Scientist: What surface does this antibody Fv cover on its target, a DUF1918 domain-containing protein from Streptomyces?

Colleague: A highly charged patch of strands, loops and helix, where arginines lie among acidic residues and a few hydrophobic ones.

Scientist: Here is the target sequence: MTGGGSGRGEESEEEPPEVAIGSAVRDLRDGRVGDVLDVRPGLVRLRPLCGGREWEAAPDEIRPLTPREQLSARLAAANARSRHPRP

And the starting Fv: VH: QVQLQQSGPDVVRPGVSVKISCKGSGYTFTDYAMHWVKQSHAKSLEWIGVIDPEDGRTKYNQKFKGKAAITVDKSSSTAYLELARLTSEDSAIYYCASLMFDSDRDYWGQGTSVTVSS VL: DIVLTQSPATLSVTPGDSVSLSCRASQTVDYSLHWYQQKSHESPRLLIKYATTRLSGIPSRFSGSGSGTDFTLSINSVETEDFGMYFCQQLFHMPLTFGAGTKLELK

Predicted complex (target, then binder):
Amino acid sequence: MTGGGSGRGEESEEEPPEVAIGSAVRDLRDGRVGDVLDVRPGLVRLRPLCGGREWEAAPDEIRPLTPREQLSARLAAANARSRHPRP
Amino acid sequence: QVQLQQSGPDVVRPGVSVKISCKGSGYTFTDYAMHWVKQSHAKSLEWIGVIDPEDGRTKYNQKFKGKAAITVDKSSSTAYLELARLTSEDSAIYYCASLMFDSDRDYWGQGTSVTVSS
Amino acid sequence: DIVLTQSPATLSVTPGDSVSLSCRASQTVDYSLHWYQQKSHESPRLLIKYATTRLSGIPSRFSGSGSGTDFTLSINSVETEDFGMYFCQQLFHMPLTFGAGTKLELK
Repeated sequence: MTGGGSGRGEESEEEPPEVAIGSAVRDLRDGRVGDVLDVRPGLVRLRPLCGGREWEAAPDEIRPLTPREQLSARLAAANARSRHPRP
Repeated sequence: QVQLQQSGPDVVRPGVSVKISCKGSGYTFTDYAMHWVKQSHAKSLEWIGVIDPEDGRTKYNQKFKGKAAITVDKSSSTAYLELARLTSEDSAIYYCASLMFDSDRDYWGQGTSVTVSS
Repeated sequence: DIVLTQSPATLSVTPGDSVSLSCRASQTVDYSLHWYQQKSHESPRLLIKYATTRLSGIPSRFSGSGSGTDFTLSINSVETEDFGMYFCQQLFHMPLTFGAGTKLELK
């Protein structure tokens, strides 16, 4: 039974289908590409593909990579890791 | 070589609109968001907004809502900034810019001067 | 909106001097702070991304430090080609915002 909480007249926050844990996204603010680590209402936590500091974005500040973009980014990240392994 | 080439300067009368173009070349246009920045007096910089050329999604500085419209044409790798109902406060240099952190570079257009004369 | 306050407004120096430019944010921007250089009649150029990371091709005399609300761009041994405007920009919250700039000029 799910009737609580809807009495405020707001649309409920929905997790966008294309922002799934483990998928790659682009941040519109600065162009970074990252993997989705966690999704909460209003907040997505991201990890760089090649290591580095995790960051957060609002769902409307990011978009999923297309299949072409994801393949290209994953390949570039794999090549970078084989040359400069993480500590 | 990556280039962002902007349309030439405009001198316009108050109340009309202007549309500035920014053509990207030397890279995959749809991979990187395109920002627009206004530079007015004393070299102060204001962010107008951003468009993702892949899906056309935009975000605007609230200050420019109703003033600015950002669009892209993917087939020509060109972004546009339209400024409506111009006043003297809109006289400035307008830049398109793209951060390409994957390439560890930023790219800016050369700027487009807009002069609104009474 | 996050306000970035740059100080000083102007630095007058002799080539060879070392200088520090300040940028302070009205609220935390974590590490999402970039530094740009703009020479006369040119477009801005990114020098430092995420507070501390120098871009390829930027001379090592430029360095960035800080996080949160207090940031510094340092130039060791200023050269004549360094004169111009320096802006900070935050990318933590939209709208993205810039500081008013610091002018670096010949004394």

Colleague: Numbering runs sequentially along each chain. Binder residues carry VH or VL, and the rest are the target's. All the structures and binding effects we discuss are computed, and none is measured.

Scientist: Each design is compared with the template, the best one so far. Is VH D52Q a predicted upgrade or downgrade for binding?

Colleague: An upgrade, and it becomes the template. The aspartate forms a salt bridge with R63. Glutamine gives that up but still packs against L28 and R63. Meanwhile VH D31 gains a backbone hydrogen bond to R63 and contact with E69, while VH E54 leaves R63. That rearrangement may outweigh the lost charge pair.

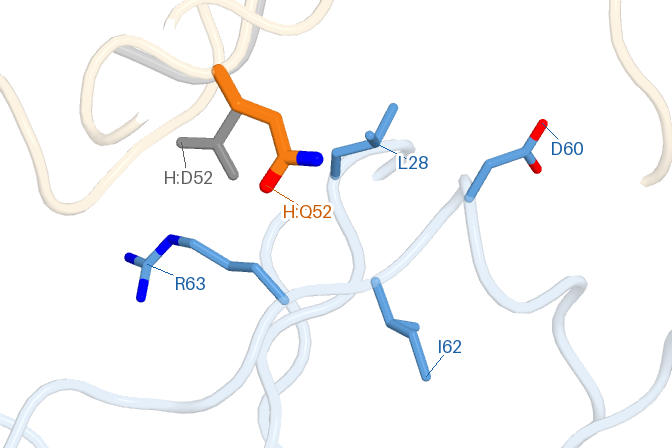
VH D52Q near target L28, D60, I62 and R63, with the old binder laid onto the new pose, the old side chain gray, the new one orange and target residues blue. These views use one predicted model apiece and draw its polar contacts as dashes; the text follows the consensus of the predictions, so the two can differ.

Scientist: Is VH F101G harmful or helpful to the modelled complex?

Colleague: Helpful, so it is carried forward. Phenylalanine rests against G31 and R32, whereas glycine makes a backbone-to-backbone hydrogen bond with target D30. Losing the ring may let the loop settle against the target's main chain. VH D102 also reaches V33, and VH K65 pairs with E11.

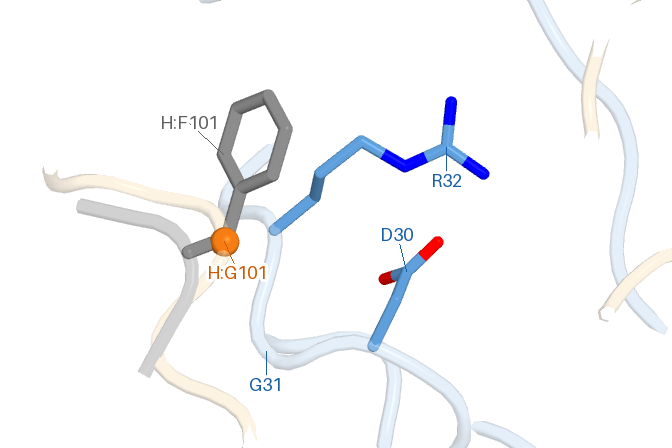
VH F101G beside target D30, G31 and R32.

Scientist: Is VH T58V/L99P with VL T52S predicted to bind more tightly than the template?

Colleague: Yes, more tightly, and all three enter the template. VH V58 lacks the threonine's hydrogen bond to the E10 backbone, VH P99 packs on target D30 as leucine does, and VL position 52 has no steady contact either way.

The pose shifts. VH Q52 hydrogen-bonds to R63, VH D102 pairs backbones with G31, and VL D30 forms a salt bridge with R53, while the VH Q52 contact with L28 and the VH K65 bridge disappear. Proline may shape the loop favorably, but no single mutation can take the credit.

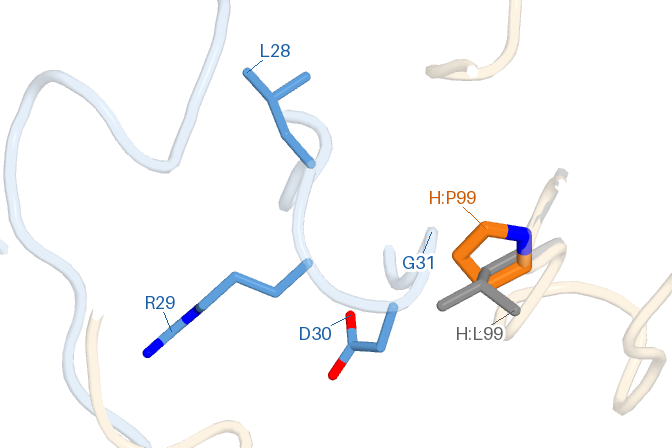
VH L99P beside target L28, R29, D30 and G31.

Scientist: Does VH E54D weaken predicted binding?

Colleague: No, it is about unchanged, and the template stays. Both acids only graze T66, so shortening the side chain probably has little to disturb.

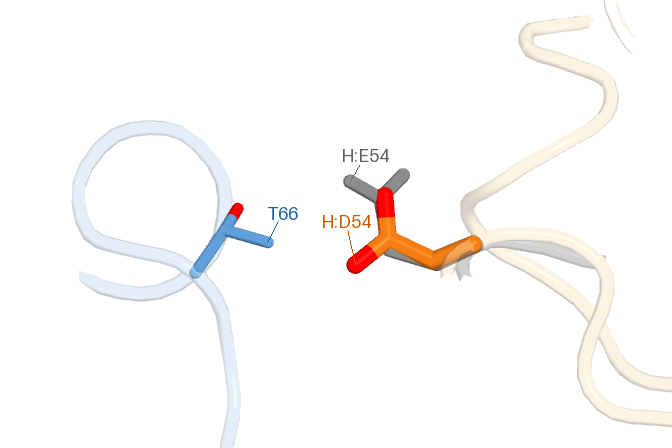
VH E54D beside target T66.

Scientist: Rank VH E54R/K59W with VL L91M against the template. Which is expected to bind more strongly?

Colleague: The template, by a wide margin. The variant has no reliable placement, so its contacts are unknown. In the template, VH E54 skims T66, VH K59 forms a salt bridge with D60, and VL L91 holds R29 through packing and a backbone hydrogen bond. Tryptophan cannot replace lysine's charge, which is one possible cause among the three.

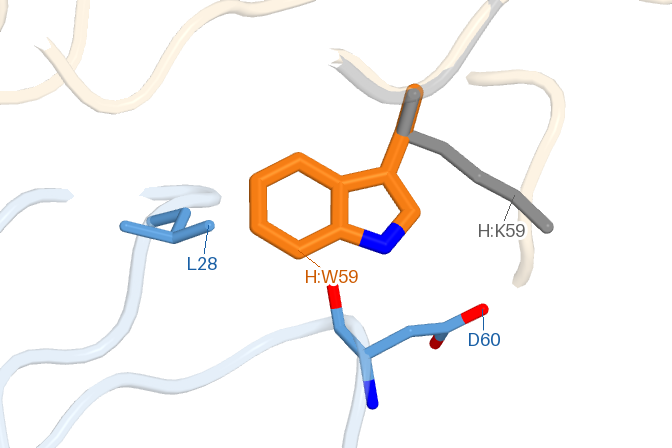
VH K59W near target L28 and D60, with the variant laid onto the earlier design's pose.

Scientist: Does VH M100Y help or hurt in the prediction?

Colleague: It hurts. Either side chain only brushes target D30, but nearby VH D102 loses its salt bridge with R26, its backbone bond with G31 and its packing on V33. The ring may act indirectly by reshaping CDR-H3.

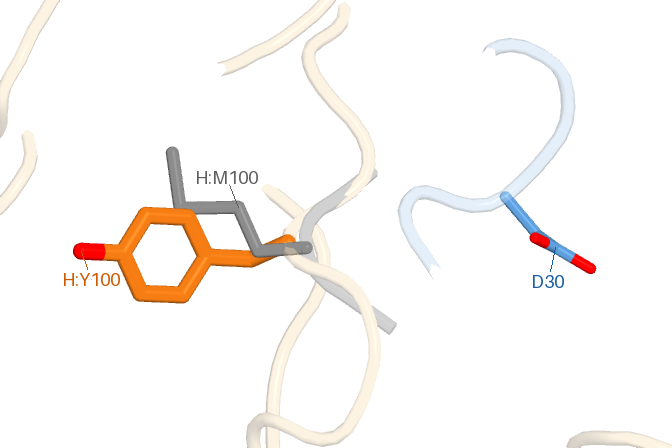
VH M100Y beside target D30.

Scientist: Is VL Y31F an upgrade or a downgrade in computed binding?

Colleague: Neither, a sideways move, so tyrosine stays. Both rings lie against R53, suggesting the hydroxyl adds little. The VL D30 bridge to R53 goes, while VH Q52 picks up L28 and VL Y50 packs on target D30.

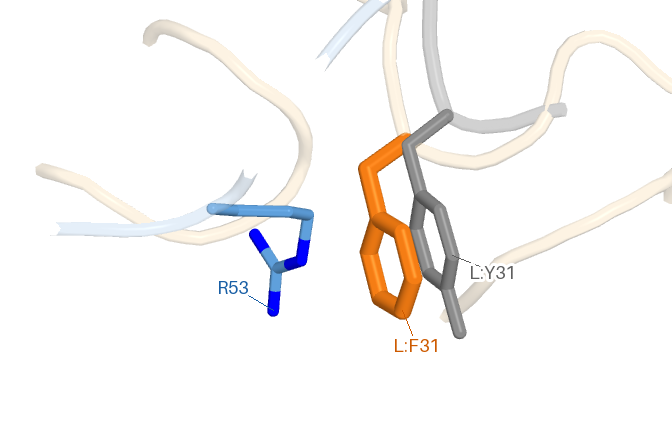
VL Y31F beside target R53.

Scientist: Is VH H35E predicted to be harmful or helpful?

Colleague: Very harmful. Histidine hydrogen-bonds to the L28 backbone and packs against R29, and with glutamate the complex has no trustworthy pose. An acid near arginine sounds attractive, but a charged glutamate cannot donate a hydrogen bond to a backbone carbonyl, and it may be costly to bury.

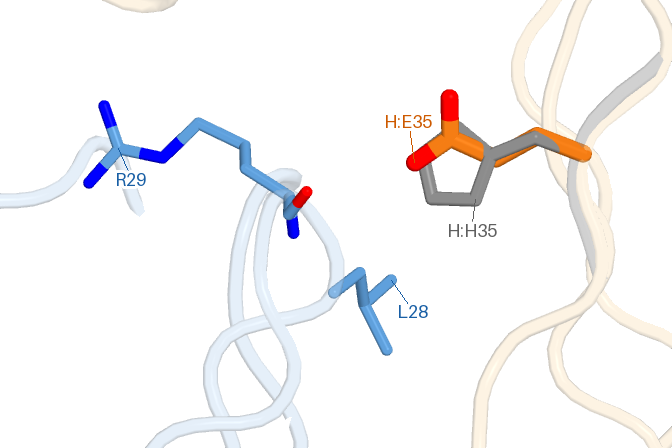
VH H35E near target L28 and R29, with the variant laid onto the earlier design's pose.

Scientist: Should we expect VH Y32G to bind more tightly than the template?

Colleague: No, less tightly. Tyrosine packs against R26, and glycine keeps no steady contact. VH Q52 gains L28, but VH D102 lets go of R26, G31 and V33. The ring may hold R26 where that aspartate can reach it.

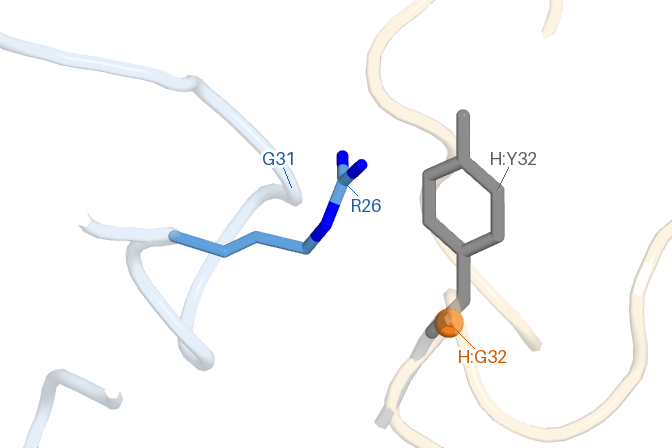
VH Y32G beside target R26 and G31.

Scientist: Does VL Y50H make this a weaker binder in the model?

Colleague: No, it binds about the same, and we keep the template. Histidine preserves tyrosine's hydrogen bond to target D30 and its packing on R32, but drops the hydrogen bond to R32. The VL D30 bridge to R53 also goes. A smaller polar ring seems sufficient.

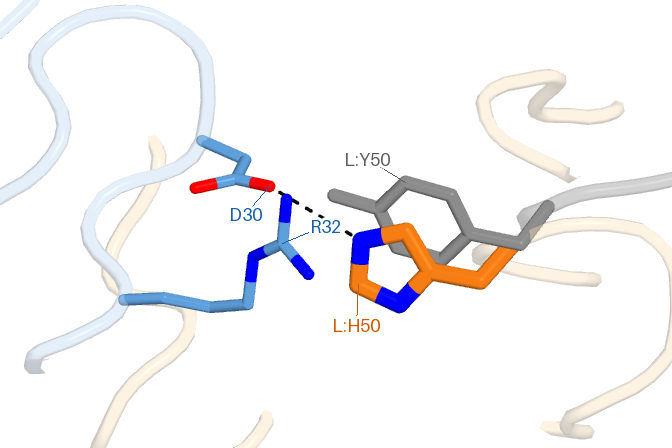
VL Y50H beside target D30 and R32.

Scientist: Which has the stronger predicted binding, VH D31K/Y32F/M100R or the template?

Colleague: The template. VH K31 keeps the backbone bonds to R26 and R63, but loses the R68 salt bridge and E69 contact, and puts positive charge near R26. VH F32 still packs on R26, and VH R100 hardly reaches target D30.

VH D102 again loses R26, G31 and V33. New contacts from VH Q52 to L28, VH Y60 to E11 and VL Y31 to R32 apparently don't compensate. Either repulsion or a disturbed CDR-H3 could be responsible.

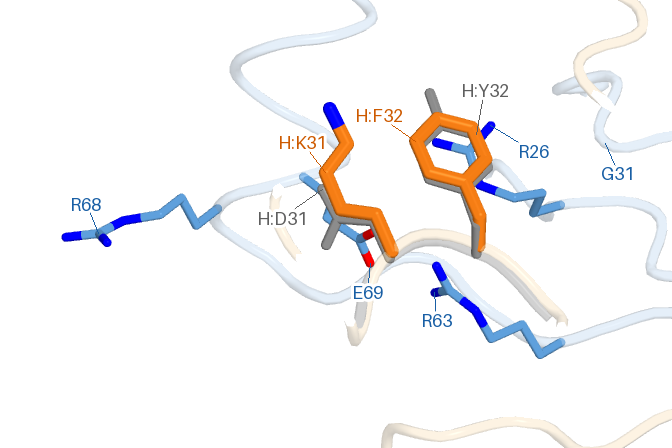
VH D31K/Y32F among target R26, G31, R63, R68 and E69.

Scientist: Does VL F92V help or hurt modelled binding?

Colleague: Neither, so it isn't adopted. The hydrogen bond to R29 comes from the backbone, which valine supplies equally well. The pose shifts and the VL D30 bridge to R53 is lost, again at no evident cost.

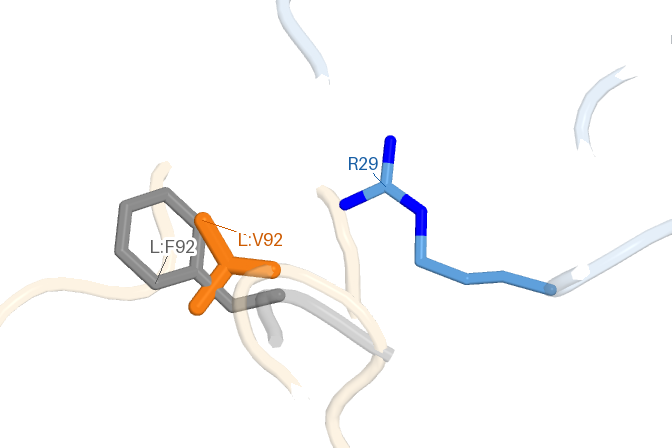
VL F92V beside target R29.

Scientist: Is VH A33E/R57Y/G101S a predicted upgrade or downgrade?

Colleague: A large downgrade. VH A33 packs on L28, whereas glutamate bonds to R26 and the G31 backbone. VH R57 touches P16 and hydrogen-bonds to the I62 backbone, whereas tyrosine lies on L28 and R63. VH S101 trades the backbone bond with target D30 for a bond to G31 and packing on G31 and R32.

In the shifted pose, VH Q52 bonds to E69 and VH D55 pairs with R63, but VH E54 nears the like-charged E69, and VH D31 leaves R63 and E69. The new contacts may come at the expense of a better fit, though we can't blame one mutation.

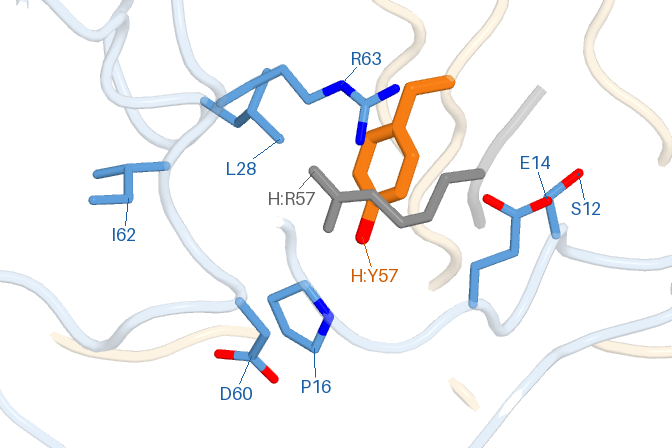
VH R57Y among target S12, E14, P16, L28, D60, I62 and R63.

Scientist: Is VH D31N harmful or helpful to the computed complex?

Colleague: Neither, roughly neutral, and the template stands. Asparagine keeps the backbone bonds to R26 and R63 and the packing on E69. It loses both the R68 salt bridge and the repulsion from E69, which might cancel.

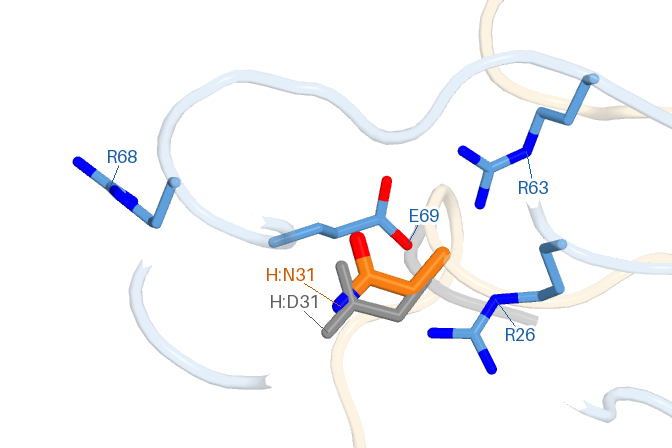
VH D31N among target R26, R63, R68 and E69.

Scientist: Is VH D31E predicted to bind more tightly than the template?

Colleague: No, about as tightly, so aspartate stays. Glutamate also loses the R68 bridge, yet remains close to the like-charged E69. That argues against simple cancellation: the bridge seems dispensable, and the retained backbone bonds probably matter more.

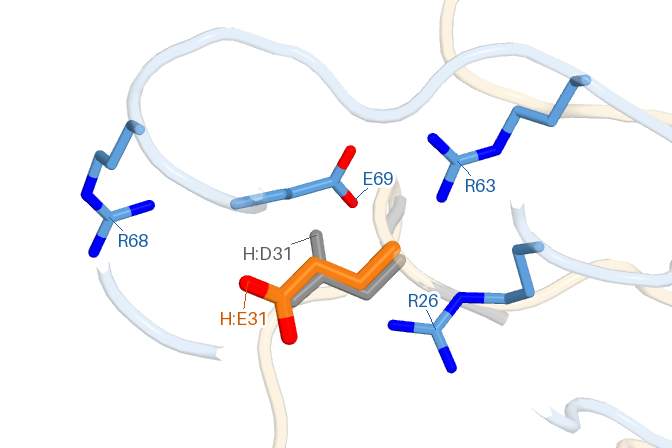
VH D31E among target R26, R63, R68 and E69.

Scientist: Does VH G101L weaken the expected binding?

Colleague: No, it is essentially level, and glycine stays. Leucine keeps the backbone bond with target D30 and packs there too, so that bond may matter more than small size. VH D102 gives up V33 and swaps its G31 hydrogen bond for packing, but keeps R26. VH Y32 gains G31, and VH Q52 gains L28.

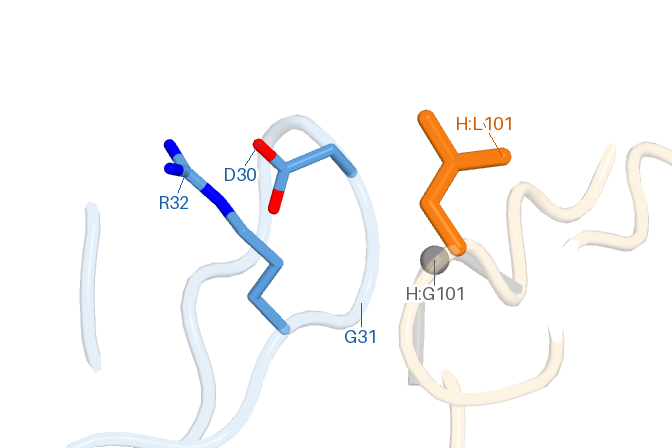
VH G101L beside target D30, G31 and R32.

Scientist: How does VH G101N/D102S with VL D30H rank against the template in predicted strength?

Colleague: The template is stronger. VH N101 lies on G31 and R32 without the backbone bond to target D30. VH S102 loses the aspartate's hold on R26, G31 and V33, and VL H30 loses R53. The pose shifts, bringing VH R57 against P17. Since other designs shed the R53 bridge harmlessly, the CDR-H3 changes are the likelier cause.

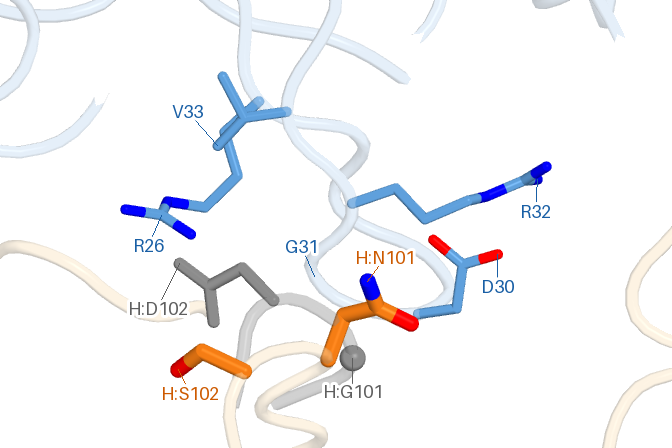
VH G101N/D102S among target R26, D30, G31, R32 and V33.

Scientist: Does VH P99L/G101K with VL F92N help or hurt predicted binding?

Colleague: It hurts badly. VH L99 still packs on target D30, and VL N92 keeps the backbone bond to R29. VH K101, however, loses the backbone bond with target D30 and rests on G31 and the positively charged R32. VH Q52 gains L28, but VH D102 loses its G31 bond and V33 contact, and VL L91 stops packing on R29. A displaced CDR-H3 is plausible, though the mutations aren't separated.

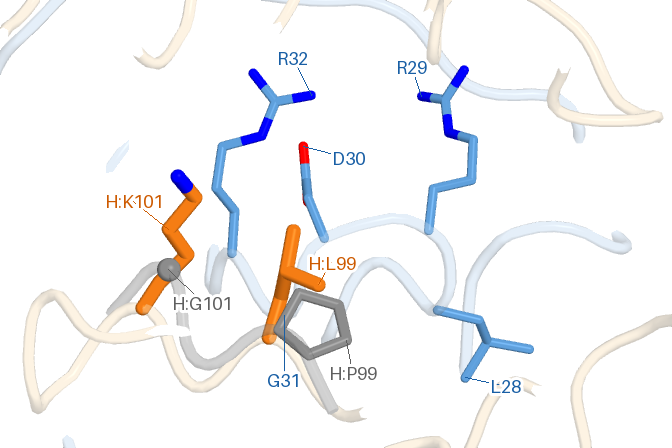
VH P99L/G101K beside target L28, R29, D30, G31 and R32.

Scientist: Which design is best overall?

Colleague: The one carrying VH D52Q/T58V/L99P/F101G and VL T52S. It is predicted to bind far better than the start, with a confidently modelled interface.

Its sequence is: VH: QVQLQQSGPDVVRPGVSVKISCKGSGYTFTDYAMHWVKQSHAKSLEWIGVIQPEDGRVKYNQKFKGKAAITVDKSSSTAYLELARLTSEDSAIYYCASPMGDSDRDYWGQGTSVTVSS VL: DIVLTQSPATLSVTPGDSVSLSCRASQTVDYSLHWYQQKSHESPRLLIKYASTRLSGIPSRFSGSGSGTDFTLSINSVETEDFGMYFCQQLFHMPLTFGAGTKLELK

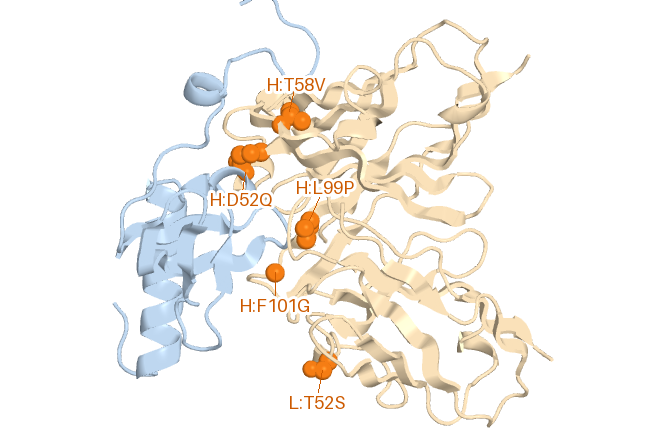
The whole final complex, with the target pale blue, the binder pale orange and side chains that differ from the start as orange spheres.

Scientist: So what does this target want from a binder?

Colleague: The predictions favor a close fit along R26 to V33, much of it through backbone hydrogen bonds. That means histidine at VH 35 for L28 and R29, a ring at VH 32 against R26, and glycine or leucine at VH 101, where both preserve the bond with target D30. They also favor aspartate at VH 102, since designs that lose its R26 bridge fare worse, though it is never mutated alone. Neutral glutamine suits VH 52 beside R63.

VH P99, VH R57 against I62, VH K59 against D60 and VL L91 against R29 look worth keeping, on evidence from combined mutations only. There is more freedom at VH 31 and 54 and VL 31, 50 and 92, where modest substitutions are tolerated.

The predictions argue against glutamate at VH 35, glycine at VH 32, tyrosine at VH 100, and combinations that pull CDR-H3 off the target's backbone. Even on this charged surface, a salt bridge alone is a poor guide to a better design.